Biochemist: A tyrosine sits on a loop almost at the end of our target, a bacterial DUF1579 domain-containing protein. The binder is a nanobody, and numbering is sequential along each chain.

Target: MTDLTQIKQKHTFLQDEGVWQVTGEIFDEENQASALHGWIRVQHQVDHWLVASHLLLQEKQDQVFQNDFRVEPGDISQGAALNWTGDDAVLGELRGQFAPLDDAILSLFYSVDGRYRGSLTWLQKDATVYRLWGMLMDGGRRVAAWTMVLTRAEEAICYE

Starting nanobody: QVQLVESGGGLVQAGGSLRLSCAASGSTVSGRNVGWYRQAPGKQRELVAAIRSNGRLIYADSVKGRFTISRDNAKNTVYLQMNSLKPGDTAVYYCNLQEPYGLFLKLYWGQGTQVTVSS

Modelled complex:
């Protein structure tokens, strides 16, 4: 019997270093969509994984969604949940956890001041493609939601 | 109105040093994401160095150990000290400031200052 589980794809986002090209949409409180594009870069440093996001509005190239997450290392493909912290110039200090569930990575997060809460869900389509959904709450009010496609890319795409 | 004015560029021989300045008006450099980018002819603009809103410093691998970003909040000015310059550092250097704007950061750019490193 050939053990097909040995050839199955494993989670590659977070687990592998690299750059992901991102395209998608963000929706405001009234569900008005704006297109986004940019990149997310994962780097494995000595004591943490750095996940940096840089996403521009296509119609307003002078506006960016940009943050950096510091992730406690672990093996997502073996089911490890990974705590993370983040700093966002708009939302402030964030705390969250990446929790694997089959082909998905789920994350809930909150701002330390208690104002913001949100969720992120990545779904792996294959080793080079993820779908991402997210939502941000300000108290009890949804202030943003987004959907994105992450595609594995070369380092050169990280310019801008 | 936010304005960023770079100065300090010029012609320098390889191995030399330059200090770039970026004076900001209409916004504050304190507590903001600020940084320096560069663009050489025929290339895409790239990050050189940044100070994040929480004070964390970021440097491109190509300049680590040679360049230092700093700021003077009293003068509302961002600096880039560039040491051990190489011909590959030749580019137009742009100052960048990012202000909170709703849930996004609004980007402001200076006009740029030319740095030319001769061998």
């Amino acid at each position: 019997m050939t053990d097909l589980t040995q050839i199955k794809q494993k989670h590659t986002f977070l687990q592998d270093e690299g750059v992901w090209q991102v395209t998608g949409e963000i929706f405001d409180e009234e569900n008005q969509a704006s297109a986004l594009h940019g990149w997310i870069r994962v780097q494995h440093q000595v004591d943490h994984w750095l996940v940096a996001s840089h996403l521009l509005l296509q119609e307003k190239q002078d506006q960016v969604f940009q943050n950096d997450f510091r992730v406690e290392p672990g093996d997502i493909s073996q089911g490890a949940a990974l705590n993370w912290t983040g700093d966002d110039a708009v939302l402030g200090e964030l705390r969250g956890q990446f929790a694997p569930l089959d082909d998905a990575i789920l994350s809930l997060f909150y701002s330390v001041d208690g104002r913001y809460r949100g969720s992120l869900t990545w779904l792996q389509k294959d080793a080079t493609v993820y779908r991402l959904w997210g939502m941000l709450m300000d108290g009890g009010r949804r202030v943003a939601a987004w959907t994105m496609v992450l595609t594995r890319a070369e380092e050169a795409i990280c310019y801008e | 109105q936010v304005q960023l004015v770079e100065s300090g560029g010029g012609l320098v021989q390889a191995g030399g040093s330059l200090r770039l300045s970026c004076a900001a008006s209409g916004s504050t450099v304190s507590g903001r994401n600020v940084g320096w980018y560069r663009q050489a002819p025929g290339k895409q603009r790239e990050l050189v160095a940044a100070i994040r809103s929480n004070g964390r410093l970021i440097y491109a691998d190509s300049v680590k150990g040679r360049f230092t970003i700093s700021r003077d909040n009293a003068k509302n000015t961002v600096y880039l000290q560039m040491n051990s310059l190489k011909p590959g550092d030749t580019a137009v250097y742009y100052c960048n400031l990012q202000e909170p704007y709703g849930l996004f950061l609004k980007l402001y750019w200076g006009q740029g200052t030319q740095v030319t490193v001769s061998s």

How do they meet?

Structural biologist: Every structure and verdict on binding here is predicted from a modeled interface, not measured. That tyrosine, Tyr159, touches the nanobody's framework Gln44. CDR2 meets target Asp68, Asp87 and Ala89, while CDR3 pairs its backbone with target Asp62 and Val64 and covers nearby hydrophobic side chains.

Biochemist: The first step makes Leu105→Phe and Lys106→Phe in the nanobody's CDR3. What happens?

Structural biologist: The pair is predicted to diminish binding sharply, so the start remains our baseline. Leu105 makes a backbone hydrogen bond with target Val64 and nestles against Val64, Ala89 and Val90, while Lys106 lies against target Asp62. The variant cannot be placed reliably. One ring may crowd those small residues, and the other removes a positive charge beside an acid.

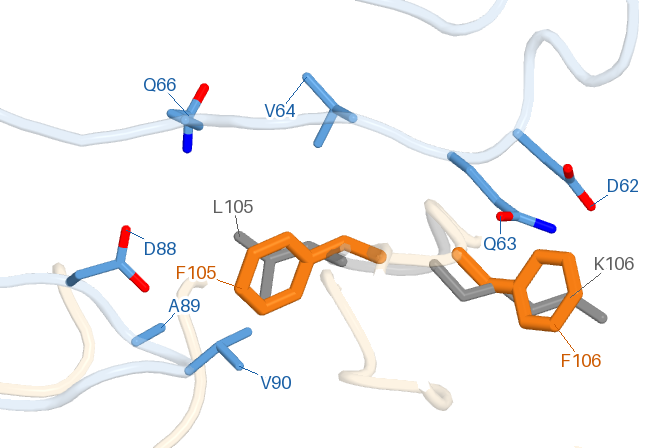
Leu105→Phe and Lys106→Phe are overlaid on the earlier pose, with old side chains gray, new ones orange, and target residues including Asp62, Val64, Ala89 and Val90 blue. In every panel, a dashed line is a polar contact in that particular model; some don't hold up in repeat predictions, and the text doesn't count them.

Biochemist: What about Leu103→Gly and Leu107→Gln, also in CDR3?

Structural biologist: This variant outperforms the start in silico and becomes the baseline. Gly103 gives up leucine's packing against target Leu136 and Val143, only grazing Phe65 and Val90. Gln107 keeps the backbone bond to target Asp62 and the contacts with Asp62 and Val64, and its amide adds a hydrogen bond to the Glu160 backbone, which leucine's side chain cannot make.

Framework Tyr37, Arg45 and Leu47 also gather around target Tyr159. These gains apparently outweigh the losses, which include binder Arg56's salt bridge to target Asp68 and binder Gln98's hydrogen bond to target Gln66. Neither mutation can be credited alone.

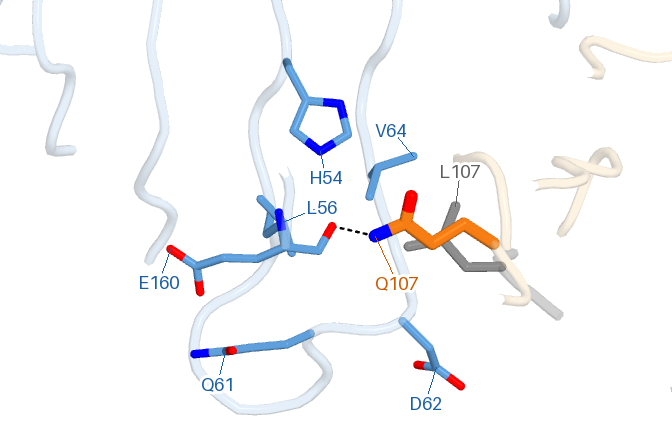
Leu107→Gln is shown with target Asp62, Val64 and Glu160.

Biochemist: And Tyr101→Asn with Phe104→Ser, in the same loop?

Structural biologist: That is expected to be a much weaker binder, and it is dropped. Tyr101 rests on target Gln63, and Phe104 covers target Ile26, Leu57 and Phe65. No dependable pose emerges, plausibly because small polar replacements leave those surfaces uncovered.

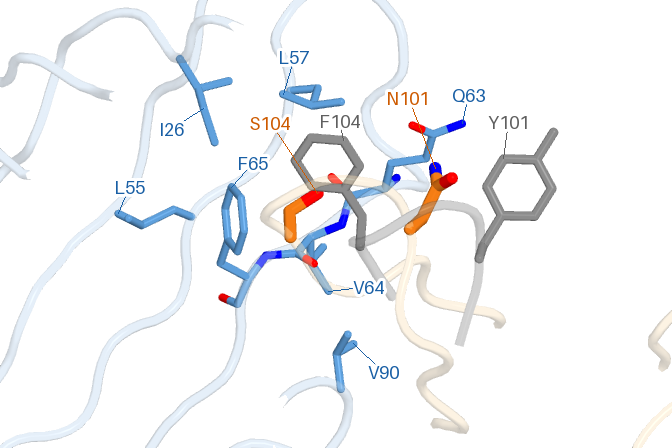
Tyr101→Asn and Phe104→Ser are overlaid on the earlier pose near target Ile26, Leu57, Gln63 and Phe65.

Biochemist: How does Asn54→Ser in CDR2 fare alongside Leu105→Phe?

Structural biologist: It is predicted to be severely damaging, so the baseline stays. Asn54 hydrogen-bonds to target Asp87, which a shorter serine might not reach, though the new contacts are uncertain. Phe105 has now appeared in two poor variants, casting suspicion on the ring.

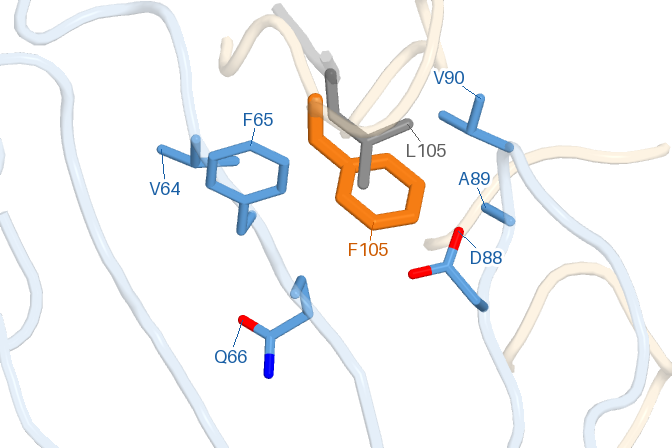
Leu105→Phe is overlaid on the earlier pose beside target Val64, Ala89 and Val90.

Biochemist: What comes of Tyr101→Gln and Leu105→Trp?

Structural biologist: The variant underperforms badly in silico and is set aside. It has no convincing placement. Tryptophan may be too bulky for leucine's spot by target Val64, Ala89 and Val90, and glutamine offers target Gln63 no aromatic face.

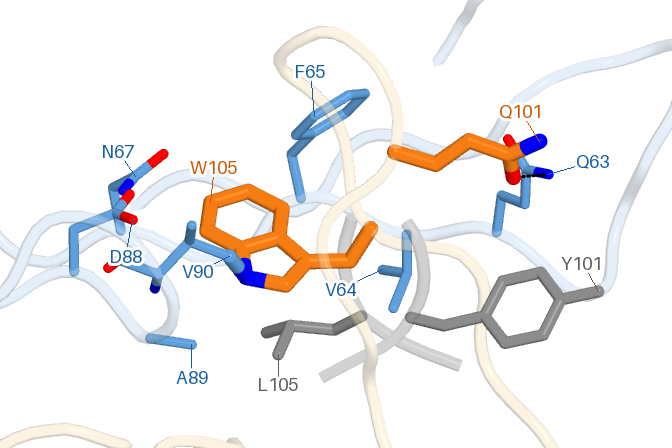
Tyr101→Gln and Leu105→Trp appear with target Gln63, Val64, Ala89 and Val90.

Biochemist: And Tyr101→Phe with Leu105→Met?

Structural biologist: Those too are predicted to diminish binding greatly, and neither is kept. Phenylalanine retains a ring for target Gln63 and methionine remains hydrophobic for target Val64, yet the pose becomes unreliable. The contacts don't explain so large a drop.

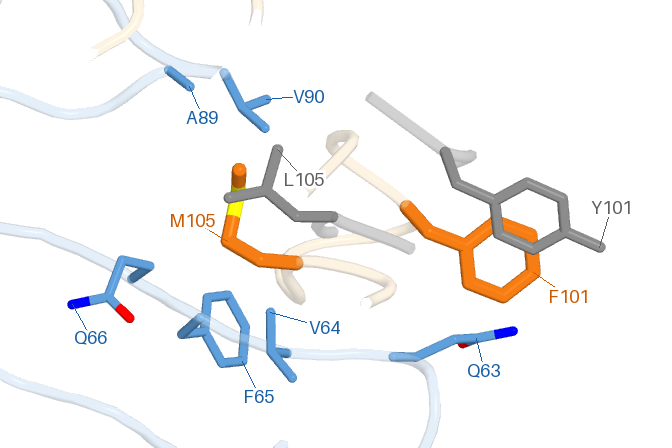
Tyr101→Phe and Leu105→Met are overlaid on the earlier pose by target Gln63, Val64 and Val90.

Biochemist: The next step pairs Tyr101→Leu with Gln107→Leu.

Structural biologist: A far weaker binder is expected, so the baseline holds. The new arrangement is unresolved, but Leu107 cannot make glutamine's hydrogen bond to target Glu160. Since the starting design accommodates Leu107, losing the Tyr101 ring against target Gln63 may also matter.

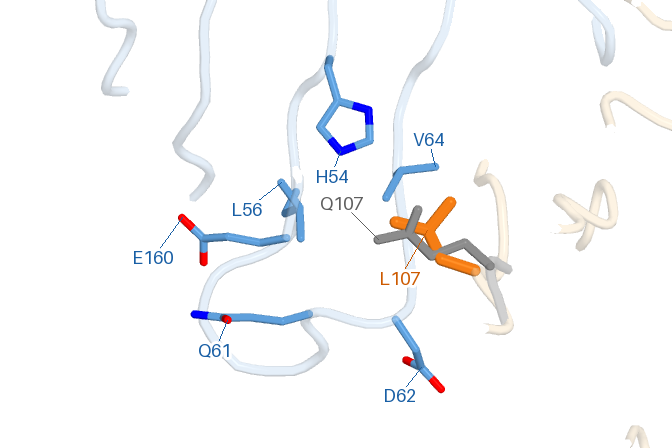
Gln107→Leu is overlaid on the earlier pose near target Asp62, Val64 and Glu160.

Biochemist: What about Arg56→Ser in CDR2 and Gly103→Ile in CDR3?

Structural biologist: Together they are predicted to boost binding, and both enter the baseline. By this point Arg56 forms a salt bridge with target Asp87 but also sits near the positive target Arg70. Ser56 makes no lasting contact, giving up attraction and possible repulsion alike.

Ile103 lightly brushes target Ile26, Leu136, Val143 and Ala144, besides the Phe65 and Val90 that glycine reaches. Binder Asn54 gains packing against target Asp87, while binder Arg45 loses its packing against target Tyr159. Charge relief, broader hydrophobic coverage or both could be responsible.

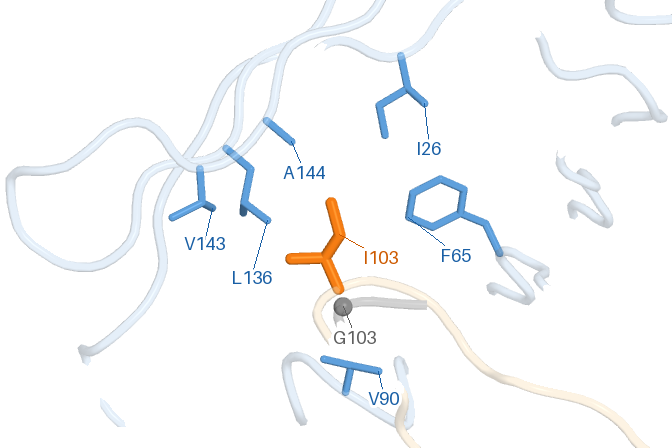
Gly103→Ile is shown among target Ile26, Phe65, Val90, Leu136, Val143 and Ala144.

Biochemist: Then Arg52→Lys in CDR2, with Leu105→Arg?

Structural biologist: That is predicted to be highly damaging and goes no further. Arg52 forms a salt bridge with target Asp68, and lysine keeps the charge but changes the geometry. Arg105 would bring a charge to the nonpolar target Val64, Ala89 and Val90. Without a trustworthy pose, both explanations remain inferences.

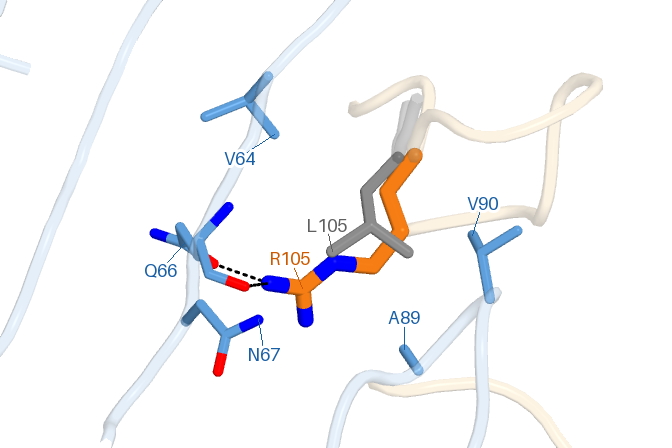
Leu105→Arg appears beside target Val64, Ala89 and Val90.

Biochemist: How about Asn33→Lys in CDR1 and Gln98→Asn in CDR3?

Structural biologist: In silico, the pair underperforms by a wide margin and is discarded. Asn33 only skims target Gln66, Asp87 and Ala89, whereas Lys33 hydrogen-bonds to Gln66. However, Gln98's packing against that same residue fades to a light touch with the shorter asparagine.

Binder Tyr37 and Gln44 also lose their packing with target Tyr159 and Cys158, respectively, and binder Arg45 loses a backbone bond to Tyr159. The new hydrogen bond seemingly cannot offset a loosened hold on the target's tail.

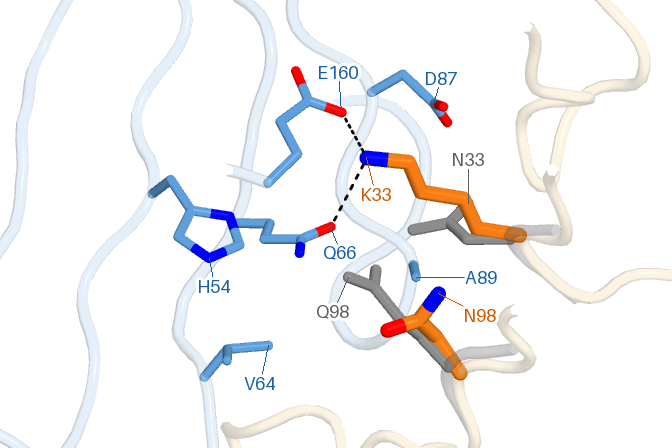
Asn33→Lys and Gln98→Asn are shown with target Val64, Gln66, Asp87 and Ala89.

Biochemist: What do Ser53→Phe in CDR2 and Phe104→Ile do?

Structural biologist: They are predicted to be tolerated, with binding about unchanged, so the baseline stays. Phe53 extends serine's contact with target Ala89 to Asp87 and Asp88. The smaller Ile104 keeps target Phe65 and picks up Gln63, but leaves Ile26 and Leu57. Nearby contacts shift both ways, and gains may simply cancel losses.

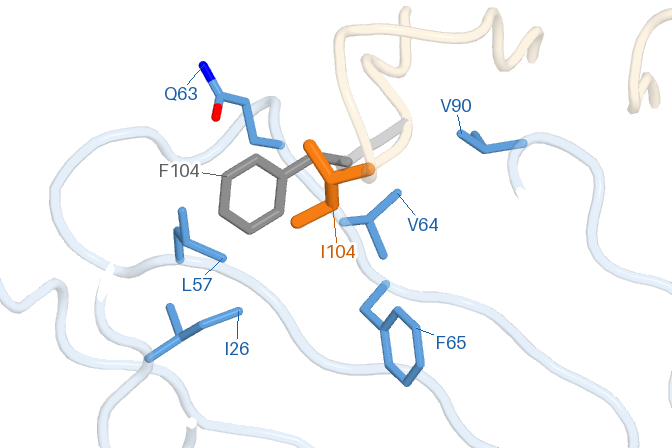
Phe104→Ile appears with target Ile26, Leu57, Gln63 and Phe65.

Biochemist: And Asn33→Tyr with Gln98→Ser?

Structural biologist: This is expected to be a much weaker binder and is not retained. Its placement is uncertain. Serine is probably too short to lie against target Gln66 as Gln98 does, and tyrosine may crowd a surface that Asn33 only skims.

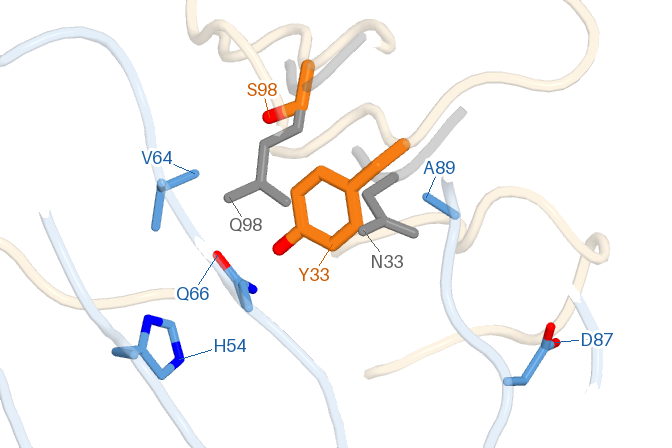
Asn33→Tyr and Gln98→Ser are shown near target Gln66, Asp87 and Ala89.

Biochemist: What follows from Leu105→Tyr and Gln107→Asn?

Structural biologist: They are predicted to diminish binding steeply, leaving the baseline unchanged. No clear binding mode emerges. Tyrosine would again put a ring by target Val64 and Val90, while asparagine keeps an amide but may fall short of target Glu160.

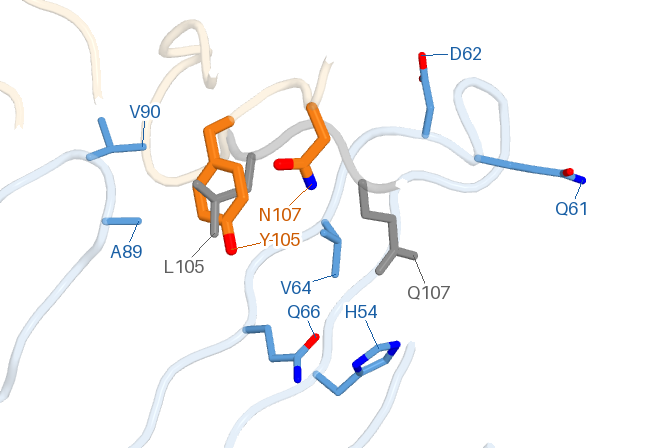
Leu105→Tyr and Gln107→Asn appear with target Asp62, Val64, Ala89 and Val90.

Biochemist: How does the step with Phe104→His and Gln107→Lys turn out?

Structural biologist: It underperforms heavily in silico and is dropped. Histidine is more polar than phenylalanine, probably a poorer match for target Ile26, Leu57 and Phe65. Lysine might seem suited to glutamine's acidic partners, target Asp62 and Glu160, but no reliable pose supports that pairing.

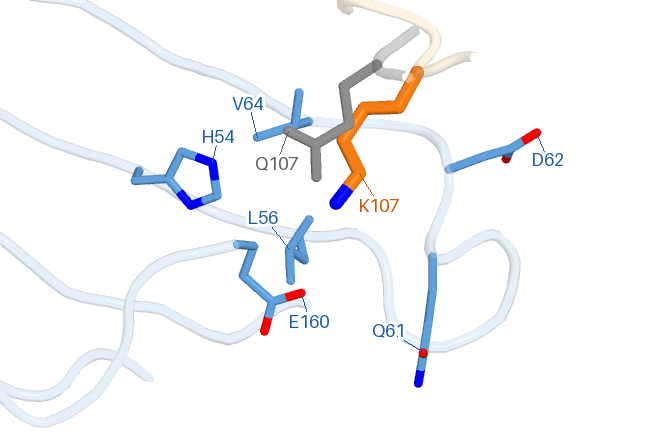
Gln107→Lys is shown beside target Asp62, Val64 and Glu160.

Biochemist: And Asn33→Ala with Leu105→Ile?

Structural biologist: The combination is predicted to be very damaging, so neither is adopted. The new contacts cannot be assigned. Isoleucine branches closer to the backbone than leucine, which might disturb pairing with target Val64, but Asn33's light contacts could also matter.

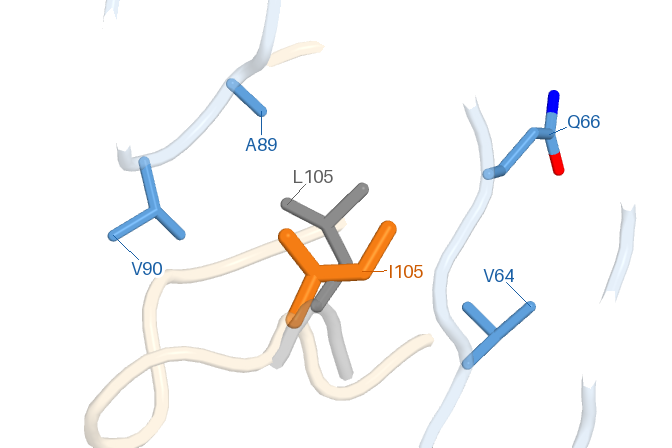
Leu105→Ile appears with target Val64, Gln66, Ala89 and Val90.

Biochemist: Which design comes out best overall?

Structural biologist: The one carrying Arg56→Ser, Leu103→Ile and Leu107→Gln. It is expected to be a stronger binder than the start, with moderate confidence in its modeled interface.

Final nanobody: QVQLVESGGGLVQAGGSLRLSCAASGSTVSGRNVGWYRQAPGKQRELVAAIRSNGSLIYADSVKGRFTISRDNAKNTVYLQMNSLKPGDTAVYYCNLQEPYGIFLKQYWGQGTQVTVSS

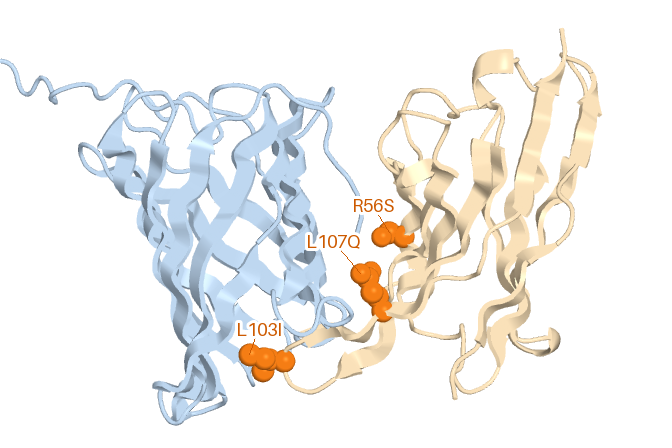
The final complex shows the target in pale blue and the binder in pale orange, with side chains that differ from the start as orange spheres.

Biochemist: So what does this target want from a binder?

Structural biologist: The predictions favor a CDR3 whose backbone pairs with target Val64 and Asp62, using leucine at 105 and a glutamine at 107 that also reaches target Glu160. They favor hydrophobic side chains at binder positions 103 and 104, with Tyr101 against target Gln63, Gln98 against target Gln66, and Lys106 beside target Asp62. In CDR2, Arg52 and Asn54 supply polar partners for target Asp68 and Asp87, while framework Tyr37, Arg45, Leu47 and Trp109 hold target Tyr159.

They disfavor replacing binder Leu105 or Tyr101, making position 104 polar, shortening Gln98, or loosening the framework's hold on the target's tail. Because every mutation comes paired with another, each single-position preference remains an inference.